Researcher: How does a binder grip a surface where acidic side chains, which favour water, sit among hydrophobic ones and exposed backbone? That is the problem at this site on an RNA-binding S4 domain-containing protein from Actinomycetes.

The target is: MYDVTIRDDSIRLGQFLKLANLIESGAEAKEVIADGLVTVNGEVEIRRGRQLTLGDVVEVGGMSVRVAREEV

The starting nanobody, numbered sequentially along its chain, is: QVQLQESGGGLVQPGGSLRLSCAASGRSISDSNASWFRQAPGKEREFVATAAARRGRIFYADSVQGRFTVSRDNAKNTVYLQMNSLKPEDTAVYYCAIRDPRDRYRSETYWGQGTQVTVSS

Backbone model:
Amino acid sequence: MYDVTIRDDSIRLGQFLKLANLIESGAEAKEVIADGLVTVNGEVEIRRGRQLTLGDVVEVGGMSVRVAREEV
Amino acid sequence: QVQLQESGGGLVQPGGSLRLSCAASGRSISDSNASWFRQAPGKEREFVATAAARRGRIFYADSVQGRFTVSRDNAKNTVYLQMNSLKPEDTAVYYCAIRDPRDRYRSETYWGQGTQVTVSS
Repeated sequence: MYDVTIRDDSIRLGQFLKLANLIESGAEAKEVIADGLVTVNGEVEIRRGRQLTLGDVVEVGGMSVRVAREEV
Repeated sequence: QVQLQESGGGLVQPGGSLRLSCAASGRSISDSNASWFRQAPGKEREFVATAAARRGRIFYADSVQGRFTVSRDNAKNTVYLQMNSLKPEDTAVYYCAIRDPRDRYRSETYWGQGTQVTVSS
């Protein structure tokens, strides 16, 4: 649906969820991921350390966001 | 074979209420994350609400927060969506969906057939 920008070429899943304001803490990220509430490109991801790259689509609880690069 | 059947849709005036039900068969929903989505004519399917299997976590889309309540009754193998203060923009086909988080090699989502909700003055 909409893009969330990162500075590097990749980001870990748990870090991305915090960056995107989809969760409030690392502890929440761990629980949400372990409970199967997060998908990456349509598949459930249970690894908090999963590397995300540009164009990956992350869904949390039904809300979808895409990993993007800074426009500049 | 997993089957989901939505019911409870209909025509209602703005400000009214409806309660949708999603009866599941073929597996227990007690360990599944259960969600409601909706699709209005000419629009993409959009997220409405999720009742997680664990920890009592519930998610709502911003557009329905405070007006809709998702719940589950594991004894009846059924998920509910209570919709209050309905608006014309809530008009859509509503779908329930379930995912089982316990098998990381299976990421399939099971969908119901949908139930029409029309909010019209």

Modeller: All structures and outcomes here are computed, with no experimental backing. The nanobody's CDR1 and CDR2 face a target helix carrying E28, E31, V32 and D35, and the loop after it, G36 and L37. CDR3 reaches toward target V44 and E59, while framework F47 rests on target G61 and G62.

Researcher: What's the verdict on the first candidate, with N to T at position 33 and R to Y at position 104 of the nanobody?

Modeller: Very unfavourable, with much weaker predicted binding. N33 in CDR1 hydrogen-bonds to the target backbone at D35 and G36 and packs against L37, while R104 in CDR3 lies against target I46. The variant has no reliable pose, and neither substitution can be blamed alone.

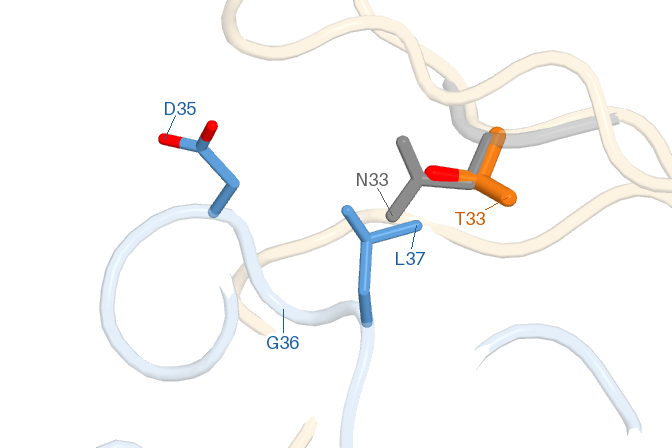
N to T at position 33, overlaid on the earlier pose near target D35, G36 and L37, with the old side chain gray, the new orange and the target blue. In every panel, a dashed line is a polar contact in that particular model; a bond that most other predictions lack is treated as absent in the text.

Researcher: Compare R to N at position 57 plus S to Y at position 107 with the running best. Which binds more tightly?

Modeller: The running best, by a wide predicted margin. R57 in CDR2 forms salt bridges with target E28 and E31, which short, neutral asparagine cannot do. S107 in CDR3 only grazes target G42, E43 and V44. No dependable placement emerges to separate the effects.

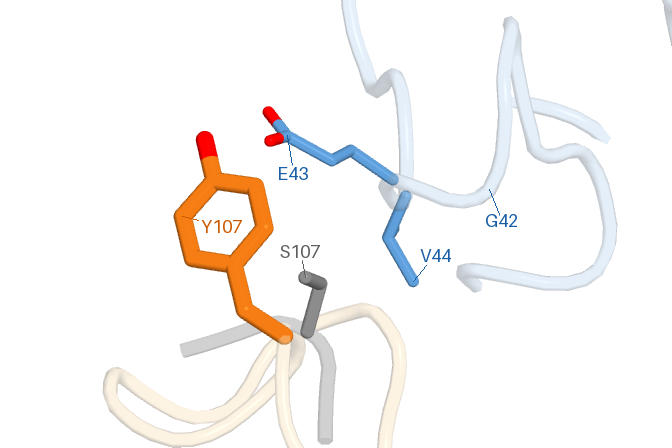
S to Y at position 107, overlaid on the earlier pose beside target G42, E43 and V44.

Researcher: Tell me plainly whether R to Y at position 54 with R to N at position 55 helps or harms.

Modeller: It harms predicted binding badly. Both CDR2 arginines lie against target D35, and R55 also forms a salt bridge with it and touches E31. Removing positive charge beside an acidic helix may be why the pose becomes uncertain.

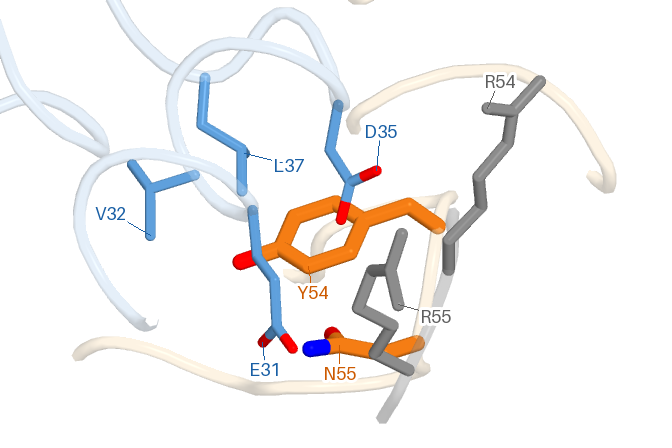
R to Y at position 54 and R to N at position 55, overlaid on the earlier pose near target E31, V32, D35 and L37.

Researcher: Does N to H at position 33 with R to G at position 104 bring stronger binding?

Modeller: No, predicted binding weakens sharply, with no trustworthy pose. The pair replaces the asparagine that bonds to the target backbone and removes the side chain resting on target I46. Relieving R104's proximity to the like-charged target R47 is apparently not enough to compensate.

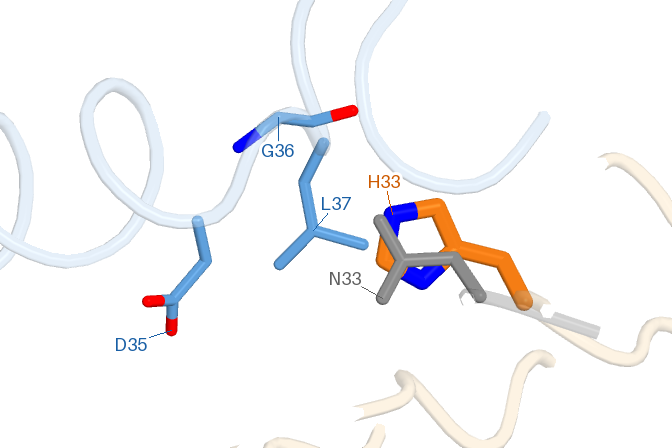
N to H at position 33, with target D35, G36 and L37.

Researcher: If D to S at position 103 were the only difference, would binding remain the same?

Modeller: Yes, about the same is predicted. D103 in CDR3 has no steady target contact, and serine merely brushes target V44. Small packing shifts elsewhere bring no net gain, so the starting design remains the running best.

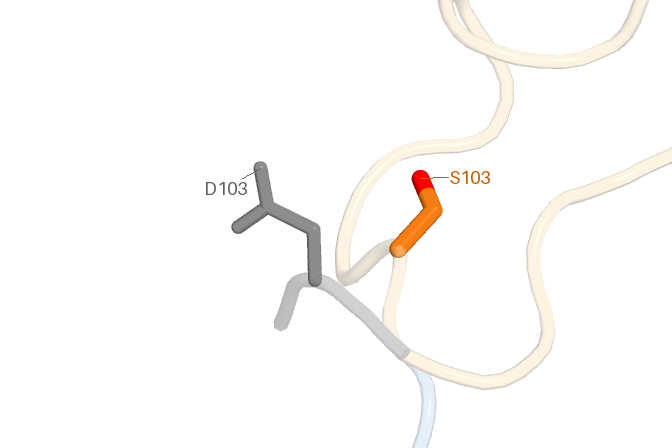
D to S at position 103, with the old binder overlaid on the new pose.

Researcher: Does P to I at position 101 weaken or strengthen the association?

Modeller: It strengthens the predicted association, and this candidate becomes the running best. P101 in CDR3 touches target D35 and G36, whereas isoleucine touches only D35. Binder R57 gains packing with target E28, and binder F59 with target V60. The previous candidate gains those too without benefit, so contacts alone don't explain the improvement.

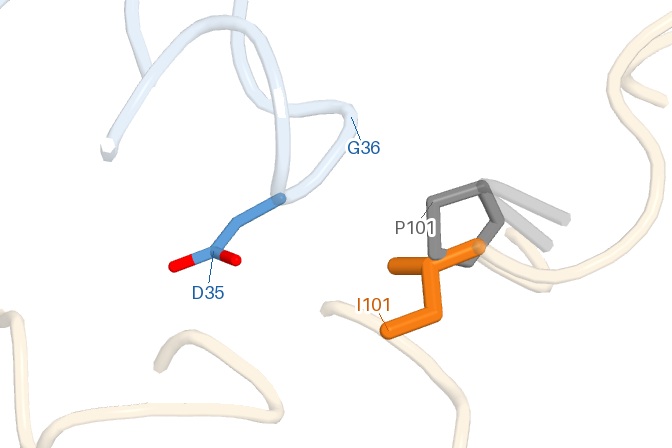
P to I at position 101, with target D35 and G36.

Researcher: What's the verdict on R to G at position 106?

Modeller: Neutral, with predicted binding essentially unchanged. Neither arginine nor glycine at this CDR3 position holds a steady contact with the target. The running best keeps R106.

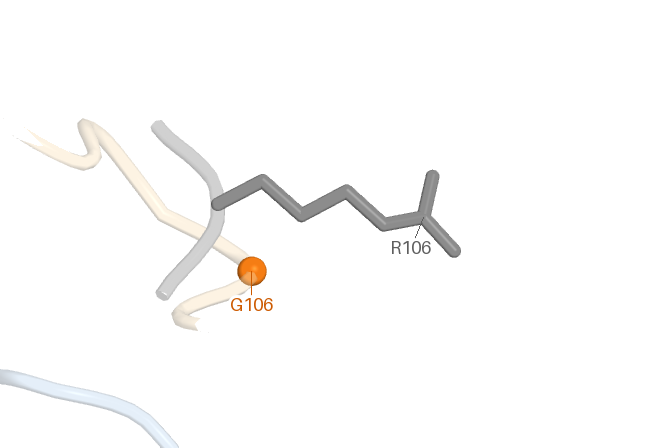
R to G at position 106, with no target residue close enough to draw.

Researcher: Which binds more tightly, the running best or a candidate with only N to H at position 33?

Modeller: The running best is predicted to bind far more tightly. This substitution alone leaves no credible pose. In these surroundings, the bulkier ring perhaps cannot reproduce the amide's hydrogen bonds to the backbone of target D35 and G36.

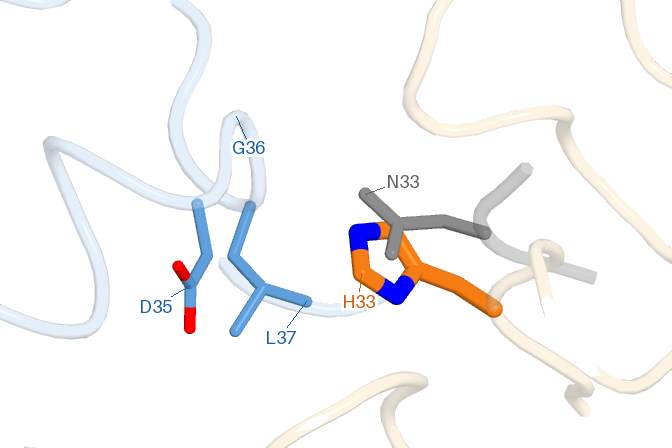
N to H at position 33, beside target D35, G36 and L37.

Researcher: Does N to I at position 33 with R to G at position 55 help or harm?

Modeller: It does severe harm in the prediction, and the pose is unresolved. Isoleucine's side chain cannot hydrogen-bond to the target backbone, and glycine forfeits R55's salt bridges with target E31 and D35. Either loss could matter.

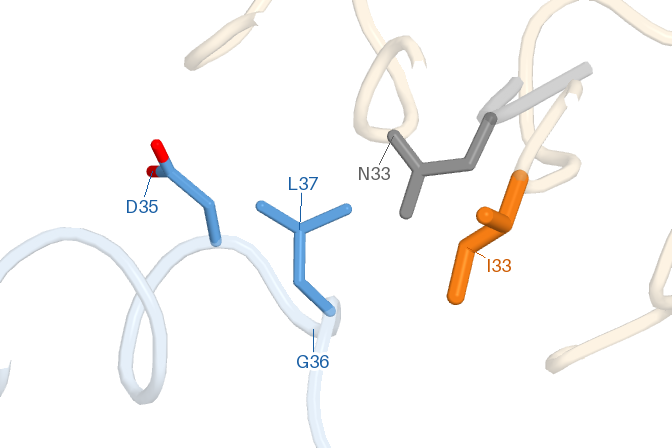
N to I at position 33, with target D35, G36 and L37.

Researcher: Does N to F at position 33 with S to W at position 107 give stronger binding?

Modeller: No, much weaker binding is expected, without a reliable pose. Phenylalanine lacks a donor for the target carbonyls at D35 and G36, and tryptophan adds bulk where serine just skims target V44. Their shares of the loss are unknown.

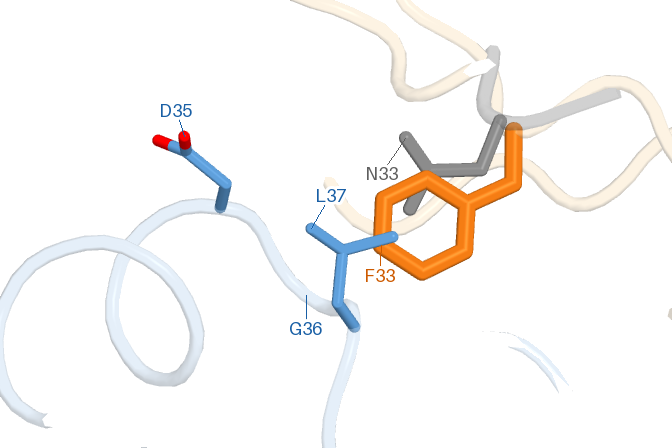
N to F at position 33, overlaid on the earlier pose near target D35, G36 and L37.

Researcher: With N to H at position 33 and R to Y at position 57, would binding remain the same?

Modeller: No, it is predicted to decrease. H33 keeps the packing on target L37 but loses the backbone hydrogen bonds. Y57 gives up the salt bridges, yet lies along target E28, E31 and V32 and hydrogen-bonds to E31. The loss is smaller than with H33 alone, suggesting that tyrosine partly compensates.

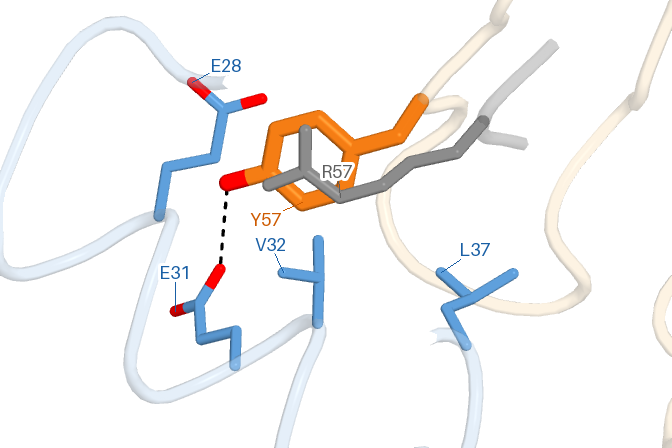
R to Y at position 57, with target E28, E31, V32 and L37.

Researcher: Does D to S at position 103 with Y to S at position 105 weaken or strengthen the association?

Modeller: It strengthens it in the prediction, and both serines join I101 in the running best. The old residues have no steady contact, and the new ones only graze target V44, but their neighbours engage. Binder R99 bonds to the backbone of target G36, as N33 loses that bond. Binder R104 packs against target I46, and R106 against target G42. Smaller side chains may let CDR3 settle closer, though neither substitution is isolated on this background.

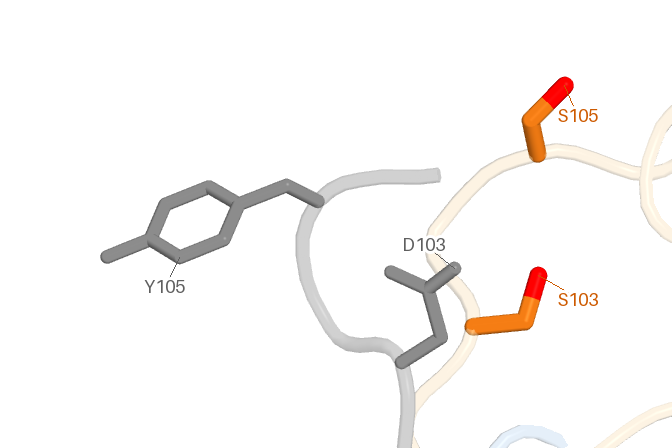
D to S at position 103 and Y to S at position 105, with the old binder overlaid on the new pose.

Researcher: What's the verdict on R to W at position 104 with R to Y at position 106?

Modeller: Unfavourable, with weaker predicted binding. R106 now lies against target T39 and G42 and forms a salt bridge with E59, and tyrosine keeps none of this. W104 makes only glancing contact with target V44 and I46, where arginine packs against I46. Both losses may contribute.

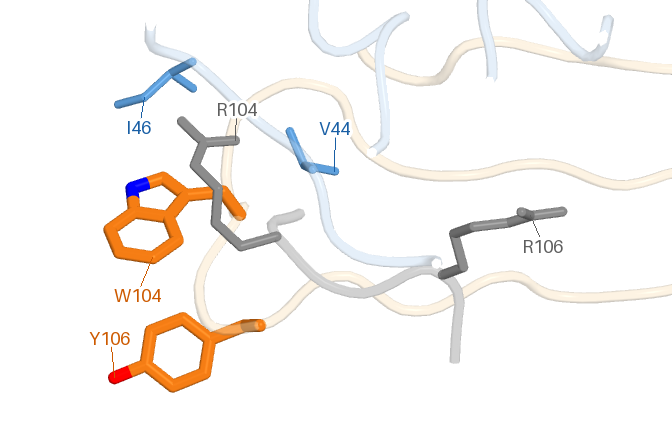
R to W at position 104 and R to Y at position 106, with the old binder overlaid on the new pose near target V44 and I46.

Researcher: Compare I to V at position 101 with the running best. Which binds more tightly?

Modeller: The running best, according to the prediction. Valine, one carbon smaller, still touches target D35, and binder R54 even gains a salt bridge with that residue. The contacts don't account for the decline.

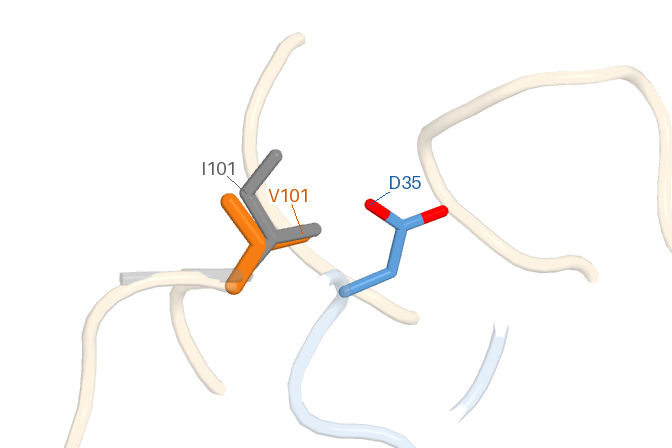
I to V at position 101, with target D35.

Researcher: Does R to E at position 55 with I to V at position 101 help or harm?

Modeller: It harms predicted binding greatly, leaving no settled pose. This is worse than valine alone, which implicates position 55. Glutamate replaces a salt bridge to target E31 with a like charge, probably causing repulsion.

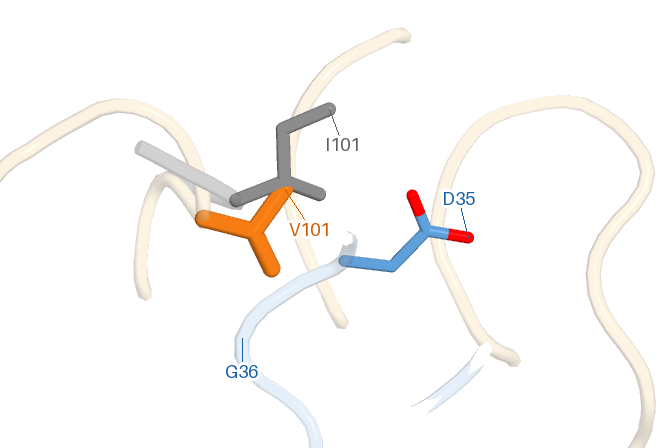
I to V at position 101, overlaid on the earlier pose near target D35 and G36.

Researcher: Does I to G at position 101 with S to N at position 105 bring stronger binding?

Modeller: No, predicted binding falls steeply. G101 trades packing on target D35 for a backbone hydrogen bond with G36, and N105 loses serine's light touch on target V44. Binder N33 regains its bond to target G36, but R99 loses its own, and R106 leaves target G42. The pair may unsettle the CDR3 arrangement.

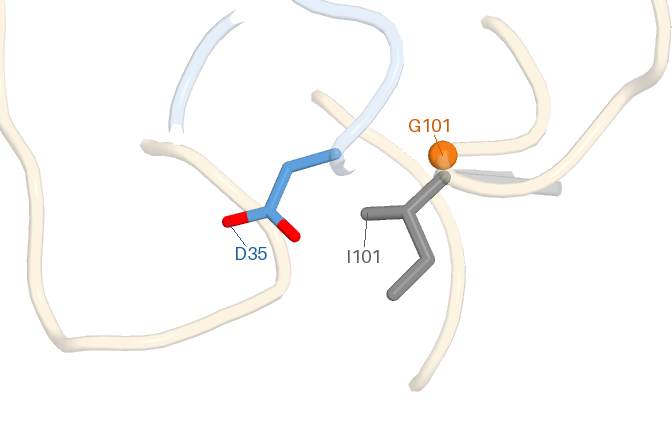
I to G at position 101, with target D35.

Researcher: If R to N at position 57 were the only difference, would binding remain the same?

Modeller: No, a large decrease is predicted, with no convincing pose. Arginine spans target E28, E31 and V32. Since neutral tyrosine can also cover that patch, asparagine's problem may be reach as much as charge.

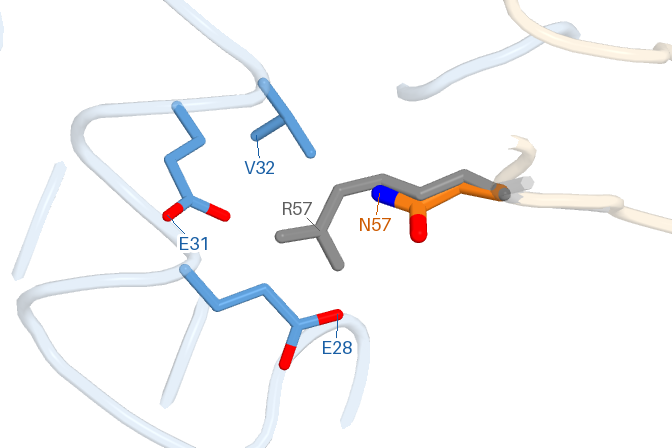
R to N at position 57, overlaid on the earlier pose near target E28, E31 and V32.

Researcher: On the present running best, does N to H at position 33 with R to Y at position 57 weaken or strengthen the association?

Modeller: It strengthens the predicted association, and both are kept. H33 now preserves the hydrogen bond to the backbone of target D35 and packs against D35 and L37. Y57 again covers target E28, E31 and V32, bonding to E31. Binder R99, R104 and S105 gain hydrogen bonds to the target backbone at L37, V44 and G42 respectively, although A52, I101 and R104 lose some packing. The same pair loses ground without S103 and S105, so its benefit appears to depend on that CDR3.

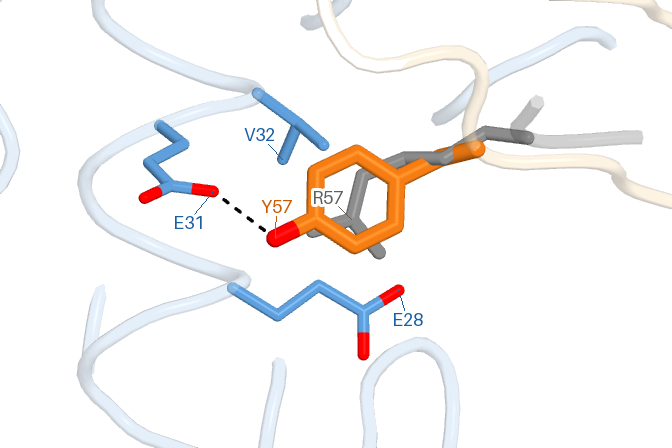
R to Y at position 57, with target E28, E31 and V32.

Researcher: Which design is best overall?

Modeller: That candidate, carrying H33, Y57, I101, S103 and S105. Its modelled interface is confident, and its predicted binding is far better than the starting design's.

Its sequence is: QVQLQESGGGLVQPGGSLRLSCAASGRSISDSHASWFRQAPGKEREFVATAAARRGYIFYADSVQGRFTVSRDNAKNTVYLQMNSLKPEDTAVYYCAIRDIRSRSRSETYWGQGTQVTVSS

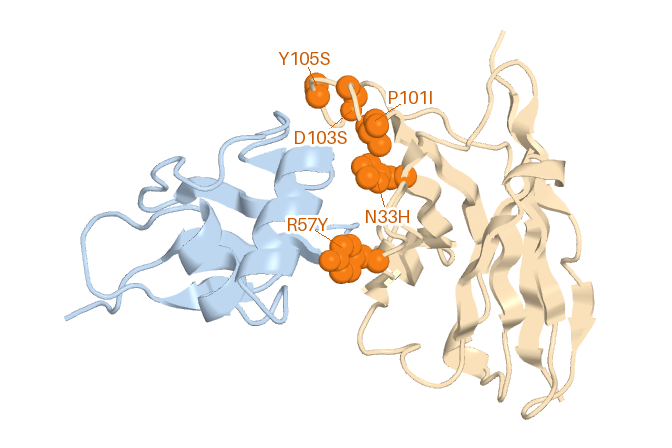
The final complex, with the target pale blue, the binder pale orange and the substituted side chains as orange spheres.

Researcher: What does this target want from a binder?

Modeller: Along the acidic helix, the predictions favour arginine at binder position 55, paired with target E31, and a long or aromatic polar side chain at 57, covering target E28, E31 and V32. Position 33 appears to need a donor that reaches the backbone of target D35: asparagine, or histidine when accompanied by Y57 and the CDR3 serines. Binder F47, T50 and F59 hold the target's V60 to M63 stretch throughout the final interface, though they are never varied.

In CDR3, the predictions favour isoleucine over proline or valine at 101, and serines together at 103 and 105. These accompany hydrogen bonds from R99, R104 and S105 to the target backbone, and a salt bridge from R106 to target E59.

They argue against an acidic residue at 55, asparagine at 57 and aromatics replacing R104 and R106 together. Every candidate with a nonpolar residue at 33 also fares poorly, though always alongside another substitution.